Substitutions in a minibinder against a PTS EIIA type-2 domain

The target was a PTS EIIA type-2 domain-containing protein from Alphaproteobacteria: MSIDISDYLVPDGVVLGCDAVDANEVIGLLADHLQKAAIVKSTYGAAVISREAIMPTGLPLGDGFAVAVPHTDPEHVISSGVAMATLSRPVMFGSMDDPDKKIPVSVVFELALRSKDEQIEMLTAIGQLLQDEGRLRRLSNATSKEEVTSILNSTH

The starting design was a 63-residue minibinder: SEEAEYEVFYYSLNLGLIKILYDLAEKKGNKKIAEAAKKRIKEVFDMMMPYDKIVIADELARQ

Structure prediction before any mutation:
Amino acid sequence: MSIDISDYLVPDGVVLGCDAVDANEVIGLLADHLQKAAIVKSTYGAAVISREAIMPTGLPLGDGFAVAVPHTDPEHVISSGVAMATLSRPVMFGSMDDPDKKIPVSVVFELALRSKDEQIEMLTAIGQLLQDEGRLRRLSNATSKEEVTSILNSTH
Amino acid sequence: SEEAEYEVFYYSLNLGLIKILYDLAEKKGNKKIAEAAKKRIKEVFDMMMPYDKIVIADELARQ
């Protein structure tokens, strides 16, 4: 049985048109949503910010489009879940291929993953999504949570 | 072994994500990103604590 990112979205886990000035603000906002859903510990947001500074998660996809997948170690996670944001204007994140390179990110998937099996499933789902640039661009322009879910679920 | 390298990437979410970026860059012919991602995989693996590397190796040996 395959999964997609929408299977992990927490209630109120989609923030559309987020207007943030930097990566830490986006990460903190999404961490608050995950903590409100009771799936992460109070240490989670700071841990994600610290990890992003050392091992940034920006994924450059071409034509000036990028996504980020900030996350931290399972010790900060109570149960698995995802919160995501589309950004009203791009926010600079460090790139996974070169941490000294900053790239303009338009979609952020903040991951709270508890088990190895869930990490593998999420990697598979992310890999499939990243190969479909059309879905990613539609996702960045989505105007409702229902539209986001439909886009994420469209390849199952 | 090749299987052991694959398991290491999936034990660390960052390593797995950089591998995905590498594969995409190779597919699109973006040599700069592919070369940088390959180098970054090594750098991230080397940042792992020695006991984390041992734990991953022990997990692979139990197969």

The site centred on a nonpolar patch formed by target Val69, Met96, Leu123 and Ile126, with the more polar Arg51, His71 and Asp97 nearby. The binder's first helix lay across it, presenting Leu13, Asn14, Leu17, Ile18, Ile20 and Leu21, while its second helix reached target Pro60, Asp97 and Pro99. All structures and binding effects were computed, not measured. Each trial made substitutions in the best binder so far, called the reference.

Trial 1 swapped Tyr11 to Ala and Glu59 to Lys, and the variant was predicted to bind much like the reference, which was kept. Tyr11 had no stable partner, and the alanine hydrogen-bonded to target Lys116 through backbone. Glu59 had only grazed that lysine, and Lys59 made no lasting contact. Neither original side chain seemed to contribute much.

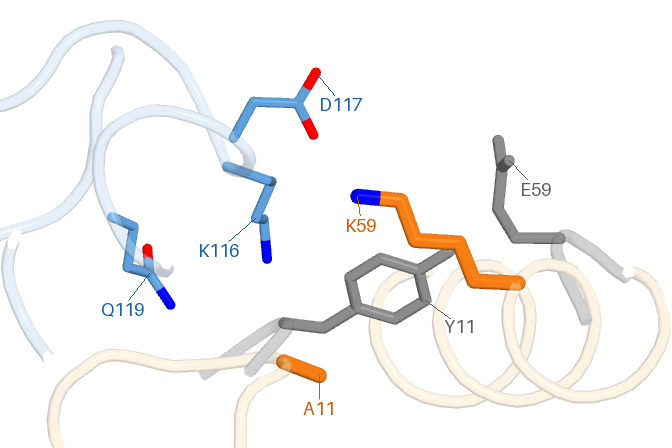
Tyr11 to Ala and Glu59 to Lys near target Lys116, Asp117 and Gln119, with old side chains gray, new ones orange and target residues blue. Each close-up shows one of several predicted models, with close polar atoms joined by dashes; the description keeps to bonds found in a majority of the models.

In trial 2, the predicted outcome of Asn14 to Glu with Leu17 to Lys was a large loss of binding. Asn14 had hydrogen-bonded to target Arg51 and His71, and Leu17 had sat in the central nonpolar patch. The variant could not be placed reliably, so its contacts were unknown. Burying charge was a plausible cause, though the two substitutions were not separated.

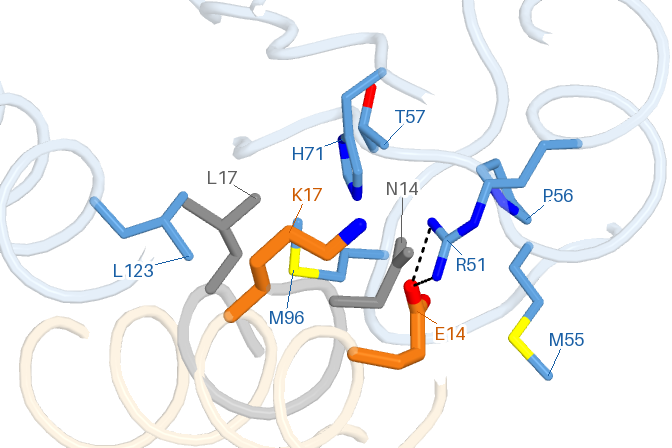
Asn14 to Glu and Leu17 to Lys, with target Arg51, Met55, His71, Met96 and Leu123.

Predicted affinity after Ser12 to Asn, in trial 3, was essentially unchanged, and the substitution was not retained. This first-helix serine had no regular contact with the target, and asparagine only brushed target Arg51, as expected of a peripheral position.

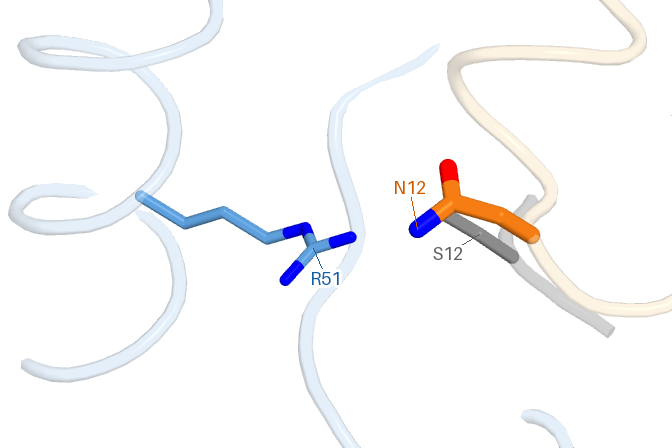
Ser12 to Asn beside target Arg51.

The trial 4 variant carried Leu13 to Gln and Met47 to Ala, and was modelled as a weaker binder than the reference. Leu13 had rested against target His71 and Leu123. Glutamine kept the histidine contact and hydrogen-bonded to target Gln119, but no longer reached Leu123. On the second helix, Ala47 gave up a light touch on target Ile54 and Met55. The new hydrogen bond apparently did not repay the lost nonpolar packing.

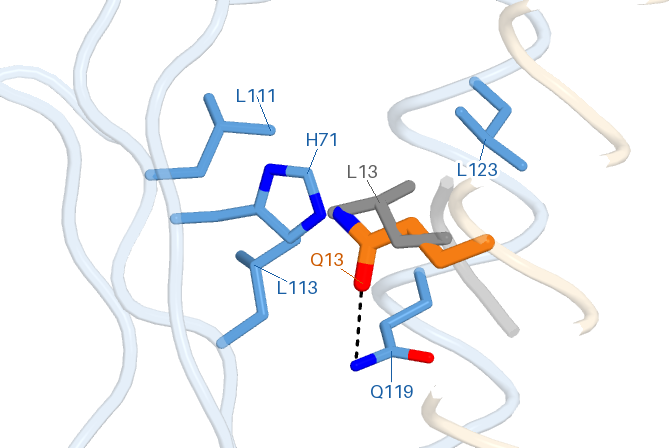
Leu13 to Gln among target His71, Leu111, Leu113, Gln119 and Leu123.

Trial 5 changed Arg40 to His, and predicted binding ended up weaker. From the second helix, arginine had hydrogen-bonded to the backbone of target Ile54 and lain against target Asp97 and Pro99. Histidine kept only the proline contact, probably because it was too short to span the same surface.

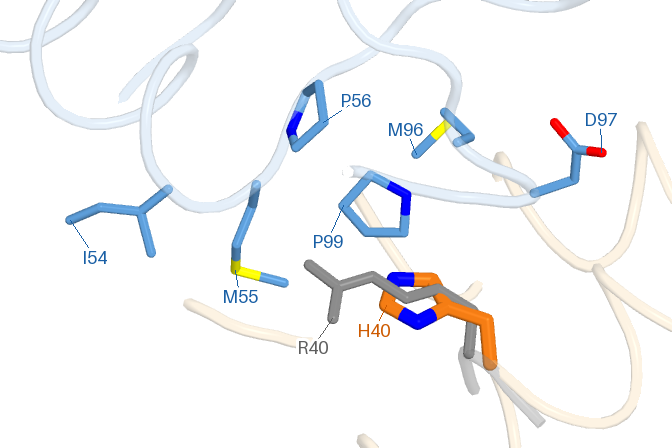
Arg40 to His, with target Ile54, Asp97 and Pro99.

In trial 6, the computed outcome of Met47 to Ile was no real change in binding, so the reference stood. The branched isoleucine lost methionine's faint contact with target Ile54 and Met55 at no evident cost. This suggested that position 13 had mattered more in trial 4, although alanine at 47 was never tested alone.

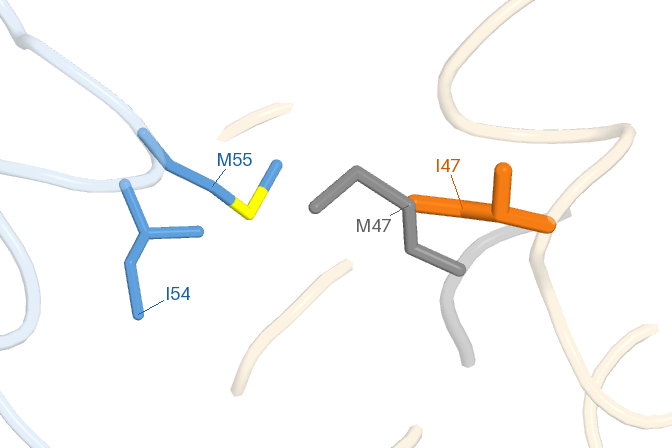
Met47 to Ile near target Ile54 and Met55.

Expected affinity after trial 7, Leu17 to Glu with Lys27 to Glu, was sharply reduced. Glu17 formed a salt bridge with target Arg51 and a hydrogen bond to target His71, but lost leucine's contacts with target Val69 and Ile126. Glu27 hydrogen-bonded to target Gln131, which the lysine had scarcely reached. The binder shifted, pulling Leu13 off target His71 and Leu123 and breaking the bond from Asn14 to that histidine. Together with trial 2, this suggested that position 17 tolerated neither charge, even when polar partners were available.

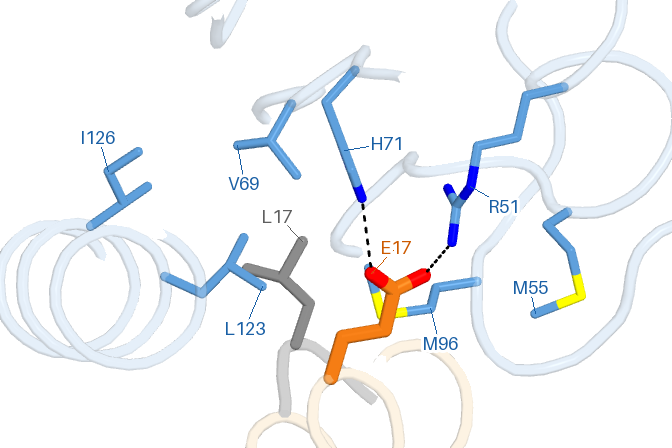
Leu17 to Glu, with target Arg51, Val69, His71, Met96, Leu123 and Ile126.

The trial 8 variant combined Ile20 to Leu with Ala37 to Leu, and was predicted to be much the weaker binder. Leu20 met target Leu123 and Gly127 as isoleucine had. Leu37, on the second helix, pressed on target Asp97, which alanine had only skimmed. Meanwhile binder Leu21 and Ala36 lost Asp97, and binder Ile33 lost target Pro60. The extra bulk at 37 may have wedged these surfaces apart, but an effect of shape at 20 could not be excluded.

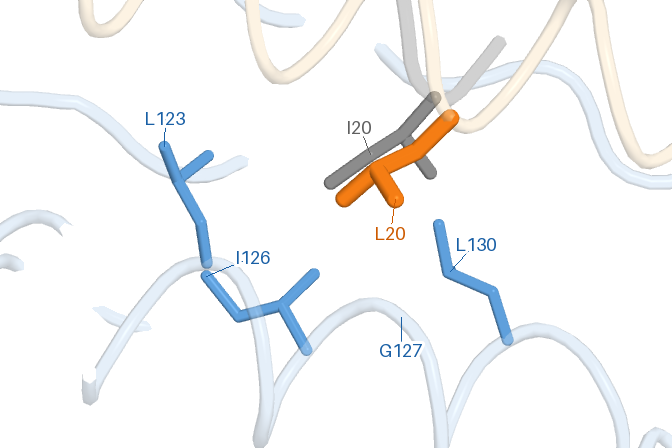
Ile20 to Leu against target Leu123, Ile126, Gly127 and Leu130.

Trial 9 swapped Tyr10 to Ser and Lys28 to Glu, leaving modelled binding about level with the reference, and neither was kept. Tyr10 had lightly touched target Gln119, whereas serine hydrogen-bonded to target Arg51. Glu28 lost the lysine's salt bridge to target Glu133 and its hydrogen bond to the backbone of target Leu61. Either those interactions were worth little, or the serine offset their loss.

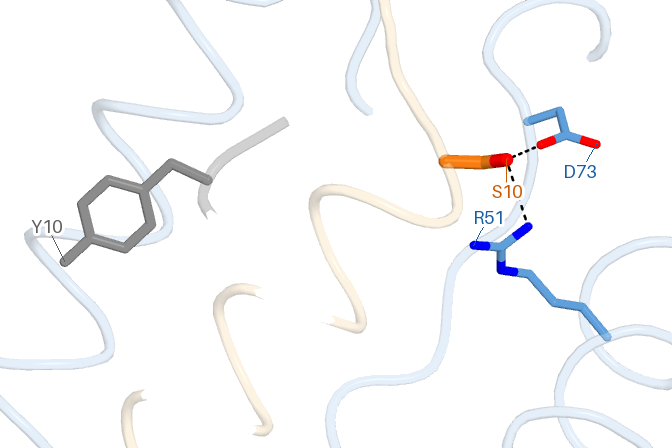
Tyr10 to Ser near target Arg51 and Asp73, with the old binder laid onto the new pose.

In trial 10, the predicted outcome of Ile33 to Phe was an improvement in binding, and the variant became the reference. Both side chains lay against target Pro60 and Asp97, and the aromatic ring may have covered the proline better. Contacts also changed far away: binder Glu7 gained a salt bridge to target Arg51 as Asn14 lost its bond to that arginine, and binder Phe9 met target Leu113. The gain may therefore have reflected a resettling of the whole binder.

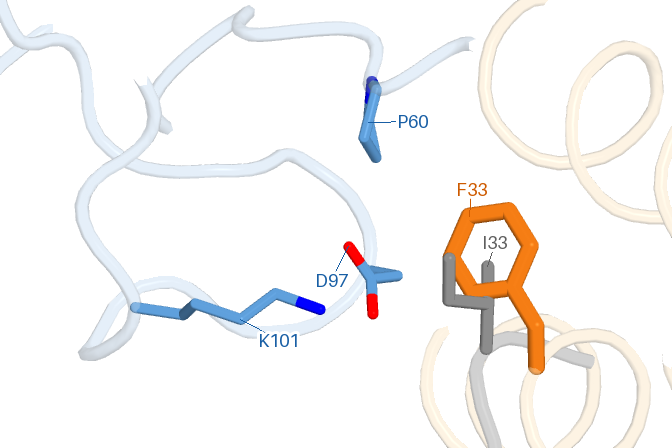
Ile33 to Phe, with target Pro60, Asp97 and Lys101.

Computed affinity after Ile18 to Leu and Ile54 to Glu, in trial 11, improved, and both substitutions were carried forward. Leu18 lay on target Met96 as isoleucine had, while binder position 54 had no lasting target contact in either form. Binder Tyr6 and Tyr10 gained contact with target Asp73, and Leu24 with target Leu130, though Lys27 lost a hydrogen bond to target Gln131. Leucine's different branching may have seated the first helix better, but its effect was not isolated.

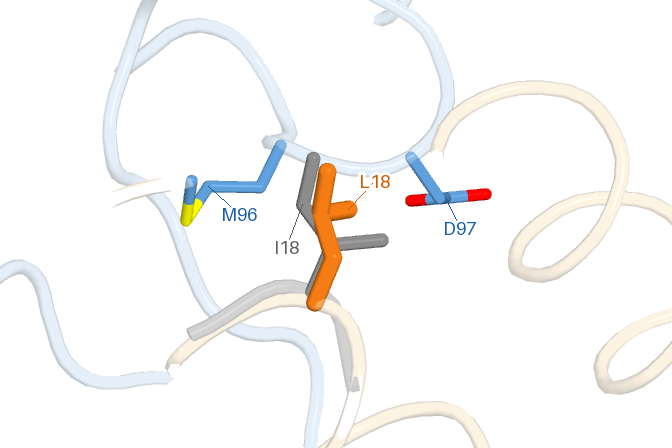
Ile18 to Leu beside target Met96 and Asp97.

The trial 12 variant took Phe33 back to Ile and changed Asp52 to Val. It was predicted to be the stronger binder and became the reference. Ile33 kept target Pro60 but not Asp97, which binder Leu21 and Ala36 now contacted. Position 52 stayed clear of the target as either residue. The contacts did not explain why a pair that undid an earlier gain should help, but phenylalanine was evidently dispensable in this background.

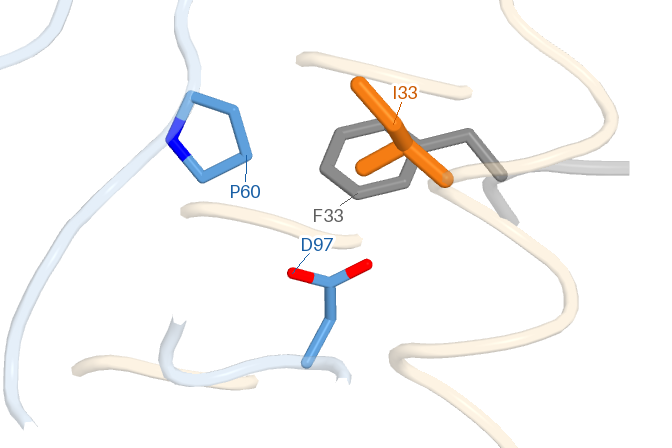
Phe33 to Ile against target Pro60 and Asp97.

Trial 13 changed Tyr6 to Glu and Glu7 to Trp, and the binder ended up weaker in the prediction. Tyr6, early in the first helix, had covered target Asp73, Pro74 and Glu75. Glutamate lost Asp73 and brought a negative charge close to Glu75. Trp7 leaned on target Arg51 in place of the salt bridge, and binder Tyr10 lost target Thr72 and Asp73. Charge repulsion and reduced packing along this acidic stretch were likely contributors.

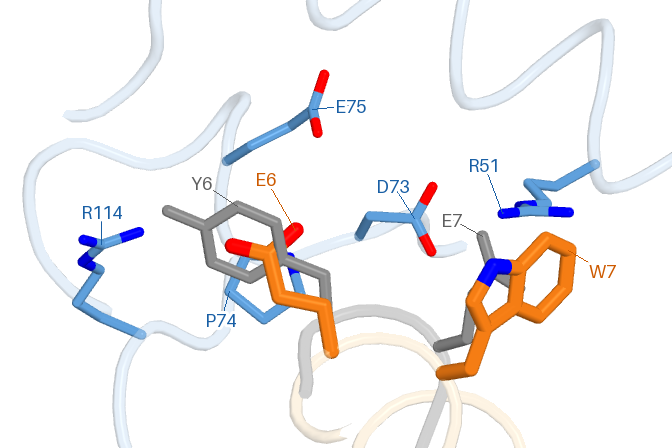
Tyr6 to Glu and Glu7 to Trp, with target Arg51, Asp73, Pro74 and Glu75.

In trial 14, Ala36 to Ser made no appreciable difference to modelled binding, and alanine stayed. Serine preserved the contact with target Asp97 and added a hydrogen bond to it. Such a bond may gain little when both groups could otherwise bond to water.

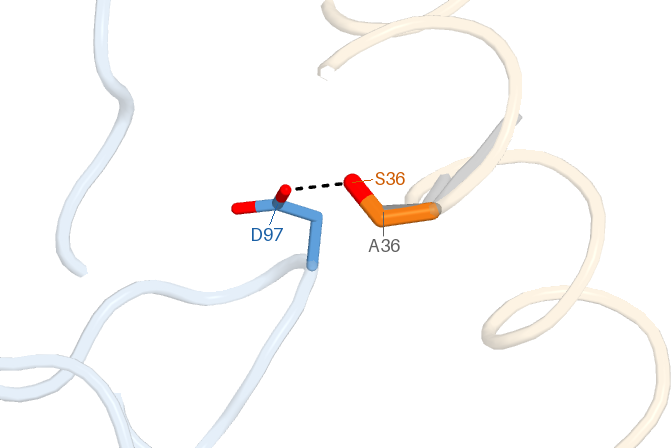
Ala36 to Ser beside target Asp97.

Predicted affinity after trial 15, Asn14 to His with Glu54 back to Ile, was about the same, and neither was adopted. Histidine reproduced asparagine's hydrogen bond to target His71 and its contacts with target Met55 and Met96, and also rested against His71. Binder position 54 again found no partner. The result hinted that Leu18 had mattered more in trial 11, unless the two changes here cancelled.

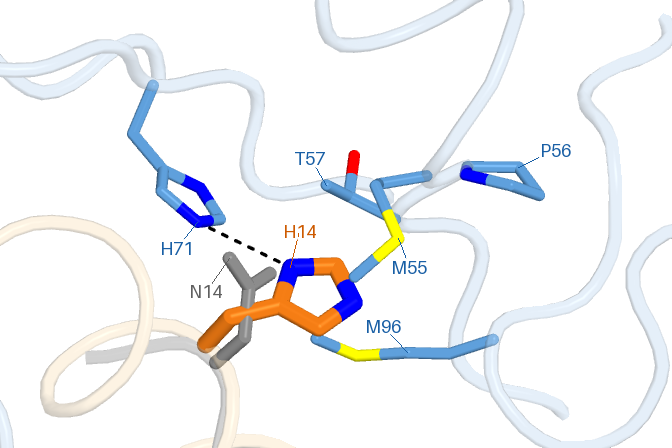
Asn14 to His among target Met55, His71 and Met96.

The Glu7 to Gln variant of trial 16 was predicted to bind neither more strongly nor more weakly, so the reference remained. Glutamine replaced the salt bridge to target Arg51 with a hydrogen bond and removed a negative charge near target Asp73, while binder Tyr6 and Tyr10 lost contact with that aspartate. Reduced repulsion may have balanced the losses. The missing salt bridge alone thus seemed unlikely to explain trial 13.

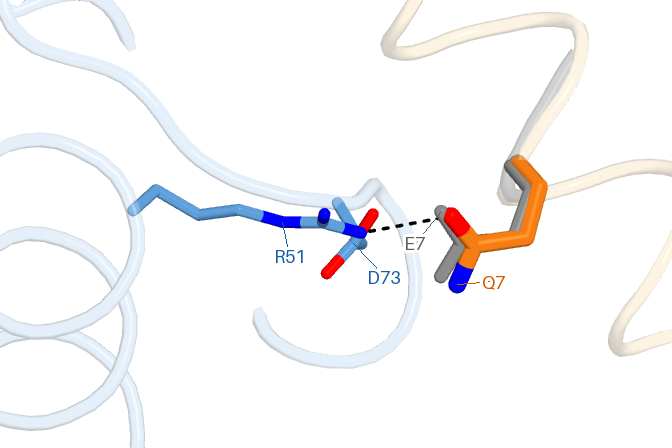
Glu7 to Gln, with target Arg51 and Asp73.

The best design was that of trial 12, which differed from the start by Ile18 to Leu, Asp52 to Val and Ile54 to Glu and was predicted to bind far better. Its sequence was: SEEAEYEVFYYSLNLGLLKILYDLAEKKGNKKIAEAAKKRIKEVFDMMMPYVKEVIADELARQ

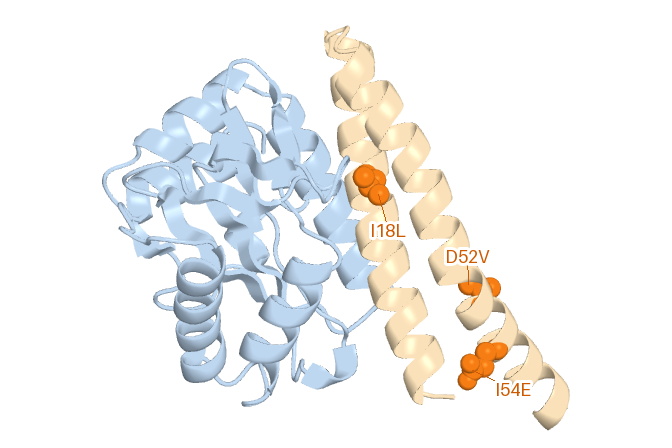
The final complex, with the target pale blue, the binder pale orange and side chains that differ from the start as orange spheres.

Overall, the predictions favored a nonpolar face on the binder's first helix: Leu13 against target His71 and Leu123, Leu17 in the central patch, Leu18 on target Met96, Ile20 by target Gly127 and Leu21 on target Leu59 and Pro60. Beside that face, position 14 suited a side chain able to hydrogen-bond to target His71, either asparagine or histidine. Near the start of the helix, they favored tyrosine at 6 over the target's acidic stretch, with glutamate or glutamine at 7 facing target Arg51.

On the second helix, the predictions favored a hydrophobic residue at 33 on target Pro60, small residues at 36 and 37 beside target Asp97, and arginine over histidine at 40. The changes to avoid, mostly inferred from paired substitutions, were charge at 17, a polar residue at 13, an acid at 6 and bulk at 37. New hydrogen bonds and salt bridges did not rescue predicted binding when the central nonpolar packing was lost.